The starting design is a 119-residue nanobody that sits against helices and neighboring strands of its target, P subunit p14-like isoform X2 from Octopus.

Target sequence: MKTLKLQRIVVKSPLRNWFLLVKIEFADQNNTIKAASFKSLLLMAVRSLHGEIAASANIFVRKFDEQKLETILMVPHTHLLHLWTSIITVTNLCDKACTLHVLQVSQHLMAIGNSSRQLSYPT

Starting design: QLQLVESGGGLVQPGGSLRLSCEASGFTFSNALLGWYRQAPGKQRELVAYIDTDGTTGYADSVKGRFTISRDNAKNTVYLQMNSLRPEDTAIYYCAALEIEHNRPSFLWGKGTPVTVSS

The two are predicted to dock like this:
Amino acid sequence: MKTLKLQRIVVKSPLRNWFLLVKIEFADQNNTIKAASFKSLLLMAVRSLHGEIAASANIFVRKFDEQKLETILMVPHTHLLHLWTSIITVTNLCDKACTLHVLQVSQHLMAIGNSSRQLSYPT
Amino acid sequence: QLQLVESGGGLVQPGGSLRLSCEASGFTFSNALLGWYRQAPGKQRELVAYIDTDGTTGYADSVKGRFTISRDNAKNTVYLQMNSLRPEDTAIYYCAALEIEHNRPSFLWGKGTPVTVSS
């Protein structure tokens, strides 16, 4: 019995993705944001800072917790710096003063801390 | 200590050239994603060029064909060669480095080096 057949699917040049656990901290603790609004505003910040380089970005919101204001973002390796710098330069979302905090970063979703849940279907 | 030190900025006439250098210390340079950003007065900081760990590069459209980013891992230095400079290239230029070893990233901005392109 040989296992070499599985090498065909593993030998493909793997795309390296990064997962970032990000906390949204509003200056006014009563403020909140929905996942769709956050993604749209984050992509606008990426585009503003990086222009056409950002146009090829595959940035995904893998999880968004509206109560904790925590999210897990996925980005290819080629755009990690772009996403990182955009996150640290954000000072407001919808004119609501805030700071974004990168709490964890990993190449593996399961390595994101205790606040991360099991992978949801079908993500 | 983790440091990024830019040099090579200055005053130059339109059409001129400058070469910026950014020397890193205190982290594993070969594992770092590196970039040059700039901030003009009254404007938001913007990406100019980046270079990946494997040497893959990218440029803002406004500088393509005029600017070249390169890295020398042996000297822990990233460079920005700026040719055909224009007045709109006037800004403070910042080096940026992101190194990830574990779940705790190391990110730094440099202190910046001013570039003035004046007719």

All structures and outcomes are computed, and none has been confirmed by experiment. Numbering is sequential along each chain, and residues belong to the binder unless assigned to the target.

In the framework, Tyr37 hydrogen-bonds to target His50 and Thr85, Gln44 to target Ser48, and the Leu47 backbone to that of target Leu49. Leu33, Leu98, Phe107 and Trp109 cover a largely hydrophobic helical face formed by target Leu80, Leu81, Trp84, Thr85 and Ile88. CDR2 meets target His77 and His82, while Ile100 and Pro105 in CDR3 reach the strands around target Val105. Each trial modifies the best design so far, called the template.

## Trial 1: positions 59 and 98

The swaps are Tyr59 to Met, which lacks a steady contact beforehand, and Leu98 to Tyr, against target Leu80, Leu81 and Trp84. Under them, the interface is predicted to become far weaker. No reliable pose emerges, possibly because tyrosine fits poorly where leucine sat.

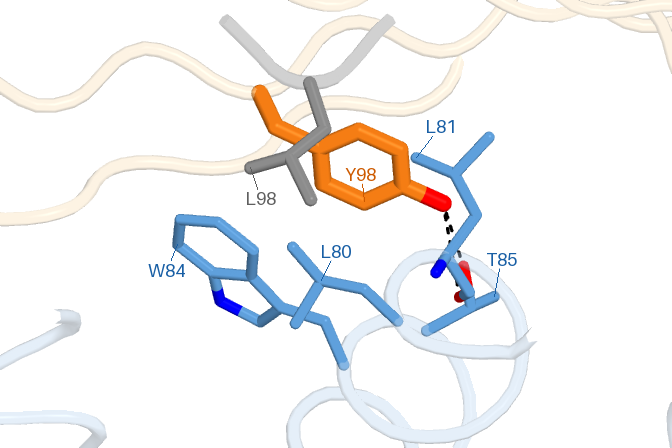
Leu98 to Tyr near target Leu80, Leu81 and Trp84, with the old side chain gray, the new one orange and target residues blue. In every panel, a dashed line is a polar contact in that particular model; a bond that most other predictions lack is treated as absent in the text.

## Trial 2: positions 35 and 50

Gly35 to Phe replaces a residue grazing target Leu81, and Tyr50 to Phe one resting on target His82. Modeling suggests a large loss of affinity. The binder has no clear placement, and a ring where glycine had no side chain may crowd the helix.

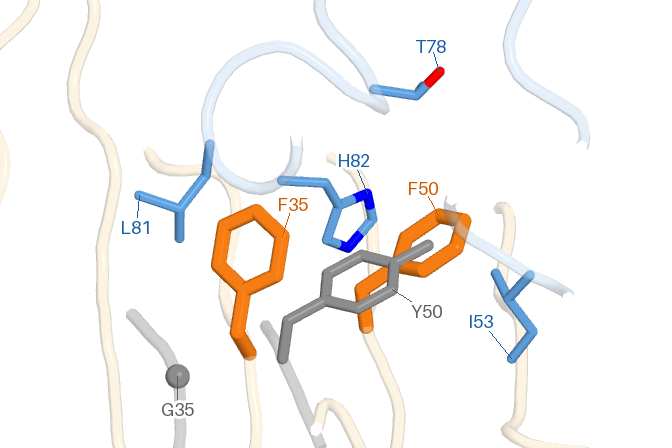
Tyr50 to Phe and Gly35 to Phe near target Leu81 and His82.

## Trial 3: positions 59 and 107

Tyr59 to Glu, outside the steady interface, accompanies Phe107 to Leu, which removes a ring lying on target Trp84, Thr85 and Ile88. Per the model, binding moves sharply downward. Without a dependable pose, contacts cannot explain the drop.

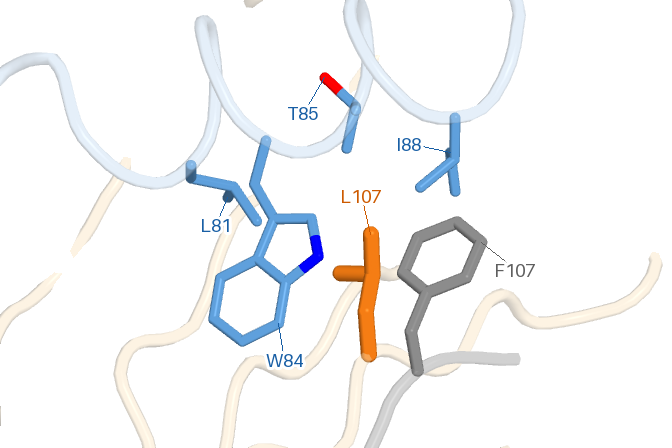
Phe107 to Leu beside target Trp84, Thr85 and Ile88.

## Trial 4: positions 50 and 107

Tyr50 to Arg puts a charge by target His82, while Phe107 to Ile replaces the ring over target Trp84 and Ile88. The interface is expected to become much weaker. The pose is uncertain, and either the charge or the branched side chain could be responsible.

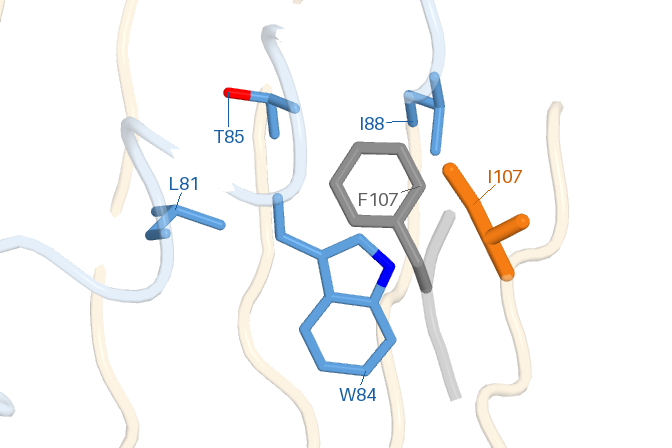
Phe107 to Ile beside target Trp84, Thr85 and Ile88.

## Trial 5: positions 103 and 107

Asn103 to Ile alters a CDR3 residue brushing target Val105, Ser106 and Ala111, alongside Phe107 to Leu on the helical face. Modeling suggests that the binder loses much of its affinity. No convincing complex forms, and neither swap can be singled out.

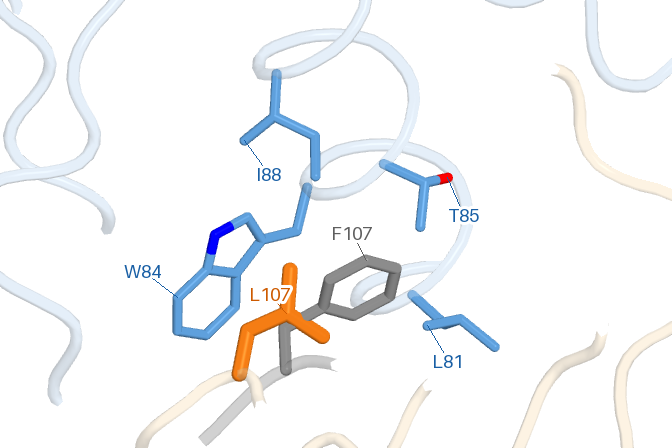
Phe107 to Leu with target Leu81, Trp84 and Ile88.

## Trial 6: positions 58 and 103

Gly58 to Asn changes a CDR2 position with no steady contact, and Asn103 to His changes one skimming the target strand. Modeled binding falls steeply, leaving no trustworthy pose. Since neither original residue makes much contact, loop shape may be involved.

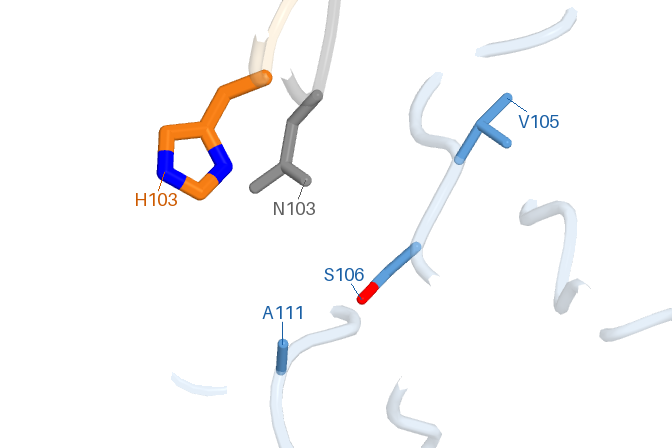
Asn103 to His near target Val105, Ser106 and Ala111.

## Trial 7: positions 50 and 52

Tyr50 to Thr shrinks the side chain on target His82, and Asp52 to Asn neutralizes the hydrogen-bond partner of target His77. The interface is predicted to become stronger, and this variant becomes the template. Thr50 still meets target His82, whereas Asn52 loses the bond and only grazes target Thr78. The smaller threonine may seat more easily, though its effect is not isolated.

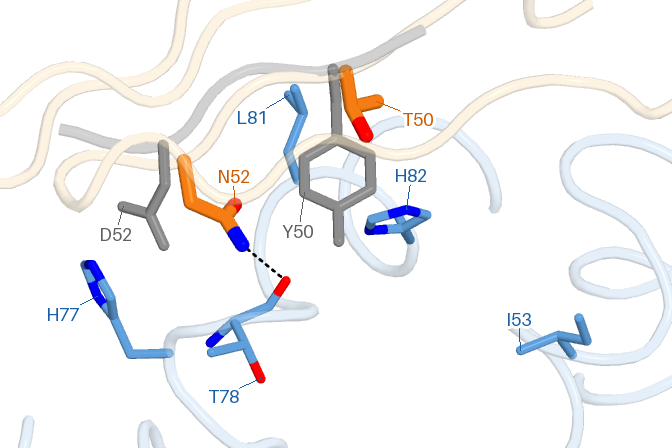
Tyr50 to Thr and Asp52 to Asn near target His77, Thr78 and His82.

## Trial 8: positions 50 and 107

Thr50 to Tyr restores the ring by target His82, and Phe107 to Gly removes one covering target Leu81, Trp84, Thr85 and Ile88. Modeling suggests a loss of affinity. Tyr50 contacts target Leu81 and His82, while Gly107 merely brushes target Trp84. Pro105 gains target Leu103 and Gln104, and Ile100 loses target Val105, implying a CDR3 shift. Either swap could carry the cost.

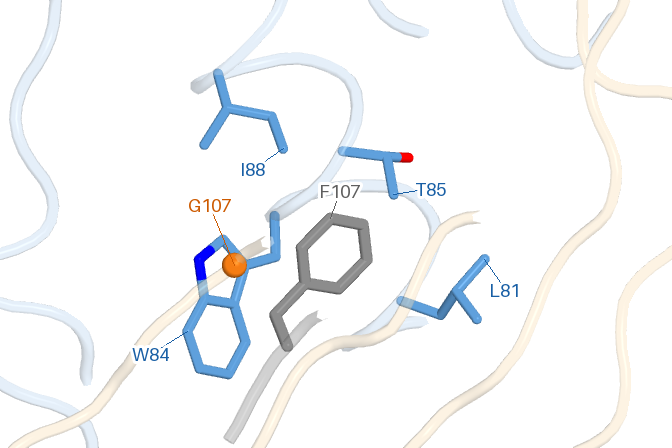
Phe107 to Gly beside target Leu81, Trp84, Thr85 and Ile88.

## Trial 9: positions 35 and 103

Gly35 to Leu adds bulk near target Leu81, and Asn103 to Leu replaces an amide resting on target Ser106. Per the model, binding moves far downward. The pose is unresolved, with crowding at 35 and lost polarity at 103 both plausible causes.

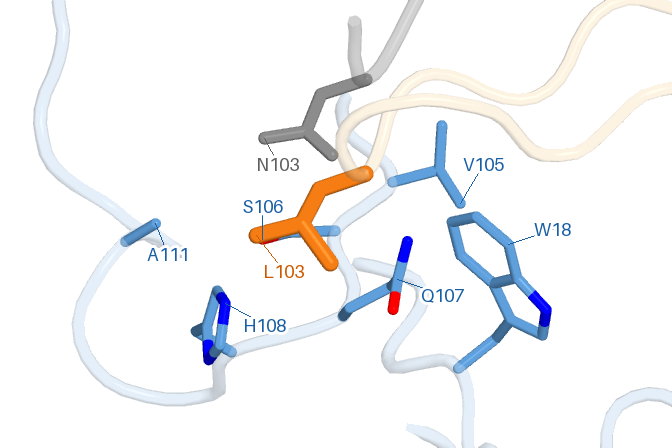
Asn103 to Leu, overlaid on the template's pose, near target Val105 and Ser106.

## Trial 10: positions 34 and 103

Leu34 to Phe enlarges a residue just touching target Leu81, and Asn103 to Phe one against target Ser106. The computed interface becomes much weaker. No firm pose results. Position 34 usually points into a nanobody's core, so a ring may disturb CDR1, although Phe103 could equally contribute.

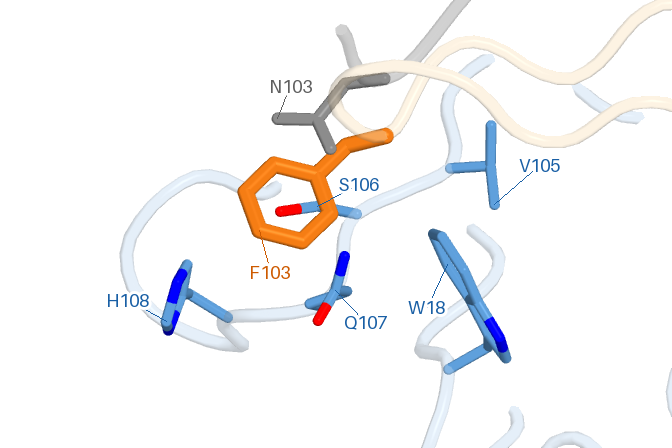
Asn103 to Phe, overlaid on the template's pose, near target Trp18, Val105 and Ser106.

## Trial 11: positions 35 and 98

Gly35 to Met, at the edge of target Leu81, joins Leu98 to Met, on target Leu80, Leu81 and Trp84. Modeling suggests a steep loss of affinity. The binder finds no settled position, so even flexible hydrophobic side chains may not fit together here.

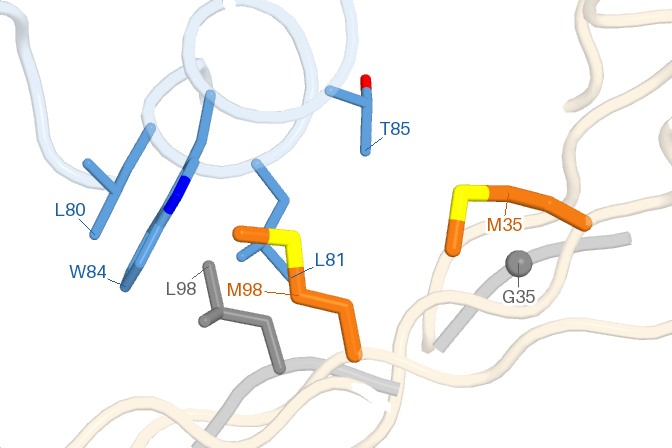
Leu98 to Met and Gly35 to Met near target Leu80, Leu81 and Trp84.

## Trial 12: positions 53 and 98

Thr53 to Gln lengthens a residue grazing target His77, and Leu98 to Phe enlarges the one on target Leu80, Leu81 and Trp84. Predicted binding drops far below the template's. There is no reliable pose, but the result echoes the other Leu98 replacements, suggesting that leucine's shape matters.

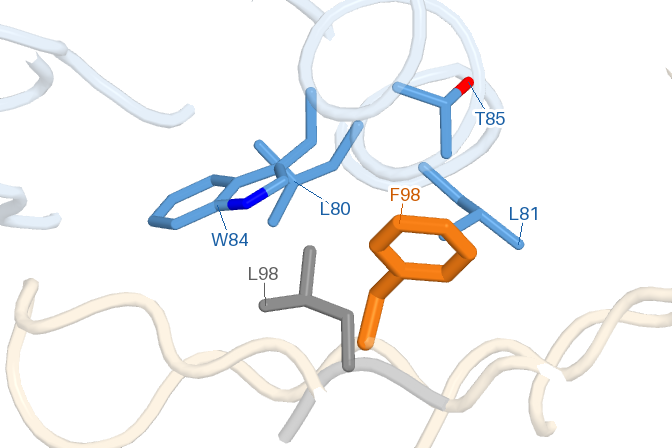
Leu98 to Phe, overlaid on the template's pose, near target Leu80, Leu81 and Trp84.

## Trial 13: positions 35 and 53

Gly35 to Phe and Thr53 to Tyr add rings at light contacts with target Leu81 and His77, respectively. The interface is expected to become far weaker. Placement is again uncertain, as with every enlargement of Gly35, which points to limited room there.

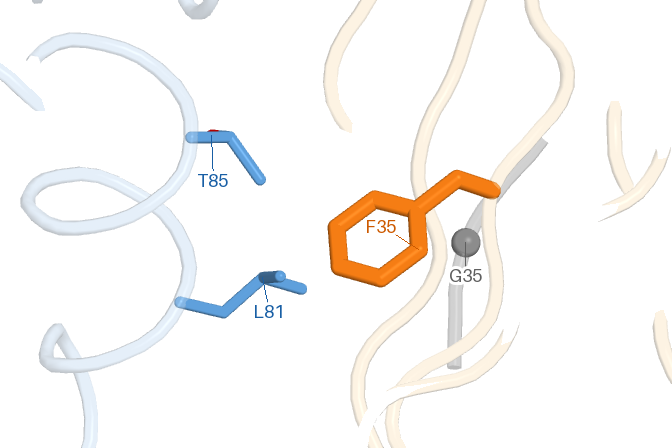
Gly35 to Phe beside target Leu81 and Thr85.

## Trial 14: positions 33 and 52

Leu33 to Ile reshapes a CDR1 residue on target His77, Leu80 and Leu81, and Asn52 to Asp restores a charge near target Thr78. Modeling suggests a gain in affinity, and both swaps enter the template. Ile33 keeps the same partners, and Asp52 lies against target His77 and hydrogen-bonds to it, while Thr50 leaves target His82. The recovered carboxylate–histidine bond probably helps, though isoleucine may also fit better.

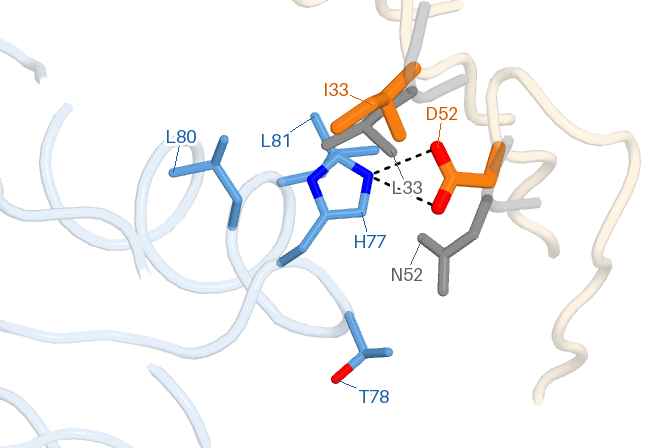
Leu33 to Ile and Asn52 to Asp near target His77, Leu80 and Leu81.

## Trial 15: positions 106 and 107

Ser106 to Asn changes a residue without steady contacts, and Phe107 to Gly takes the ring off target Leu81, Trp84, Thr85 and Ile88. Per the model, binding moves upward, and both swaps are carried forward.

Asn106 has no steady partner, and Gly107 only skims target Trp84. However, Asn103 exchanges its contact with target Ser106 for a backbone-to-backbone hydrogen bond with target Val105. Tyr37 and Arg45 pick up target Leu49, while Pro105 leaves target Trp84. Glycine's flexibility may let CDR3 pair with the target strand. The same swap accompanies a loss in trial 8, so any benefit appears to depend on the other residues present.

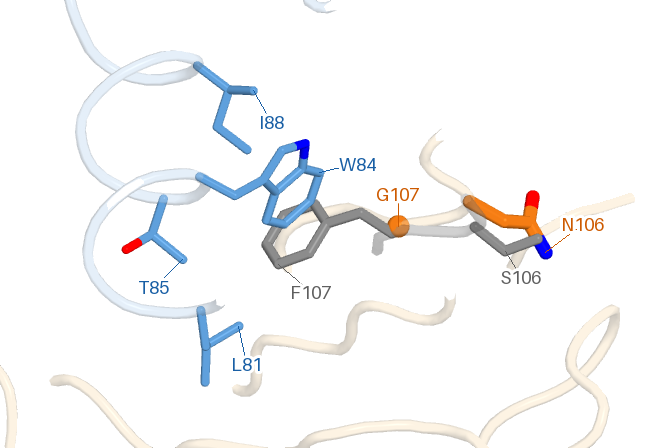
Phe107 to Gly and Ser106 to Asn with target Trp84, Thr85 and Ile88.

## Trial 16: positions 97 and 108

Ala97 to Met and Leu108 to Gly alter the base of CDR3, where both residues lightly touch target Trp84. The interface is predicted to become much weaker. No dependable pose remains, perhaps because these residues support the loop.

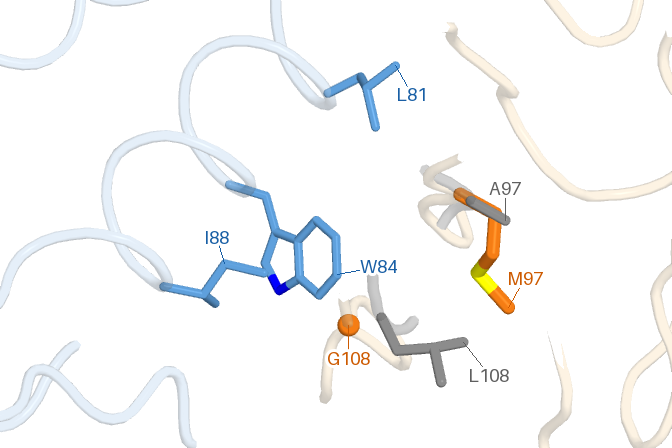
Leu108 to Gly and Ala97 to Met, overlaid on the template's pose, near target Leu81, Trp84 and Ile88.

## Trial 17: positions 30 and 105

Ser30 to Asp changes a CDR1 residue with no steady contact, and Pro105 to Asp replaces a ring nestled against target Val102 and Val105. Modeling suggests a large loss of affinity. The complex is poorly defined. A carboxylate probably suits these valines badly, and removing proline may loosen the loop.

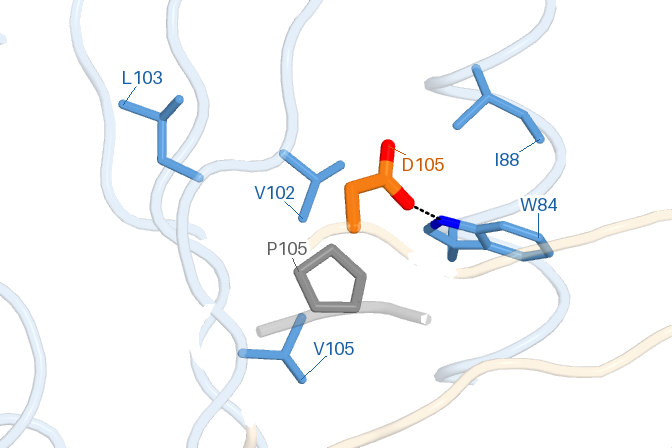
Pro105 to Asp near target Trp84, Val102 and Val105.

## The final design and the target's preferences

The best design comes from trial 15 and is predicted to bind far better than the start. It carries Leu33 to Ile, Tyr50 to Thr, Ser106 to Asn and Phe107 to Gly.

Final design: QLQLVESGGGLVQPGGSLRLSCEASGFTFSNAILGWYRQAPGKQRELVATIDTDGTTGYADSVKGRFTISRDNAKNTVYLQMNSLRPEDTAIYYCAALEIEHNRPNGLWGKGTPVTVSS

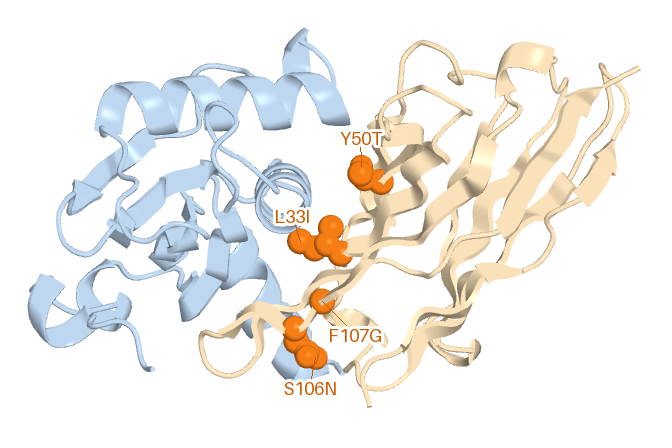
The final complex, with the target pale blue, the binder pale orange and side chains that differ from the start as orange spheres.

The predictions favor aliphatic side chains at 33 and 98 against target Leu80 and Leu81, with Trp109 covering target Thr85 and Ile88 and hydrogen-bonding to target Thr89. Nonpolar Ile100 and Pro105 cover the strands around target Trp18, Val102 and Val105. Polar anchors complete the site: Tyr37 to target His50 and Thr85, Gln44 to target Ser48, Asp52 to target His77, and backbone bonds from Leu47 and Asn103. Small residues at 50 and 107 are favored in combination, alongside Asn106.

The predictions disfavor bulk at 35, replacement of Leu98 or Asn103, leucine or isoleucine at 107, a negative charge at 105 and changes at 97 and 108. Because every trial pairs two swaps, these preferences for individual positions remain inferences.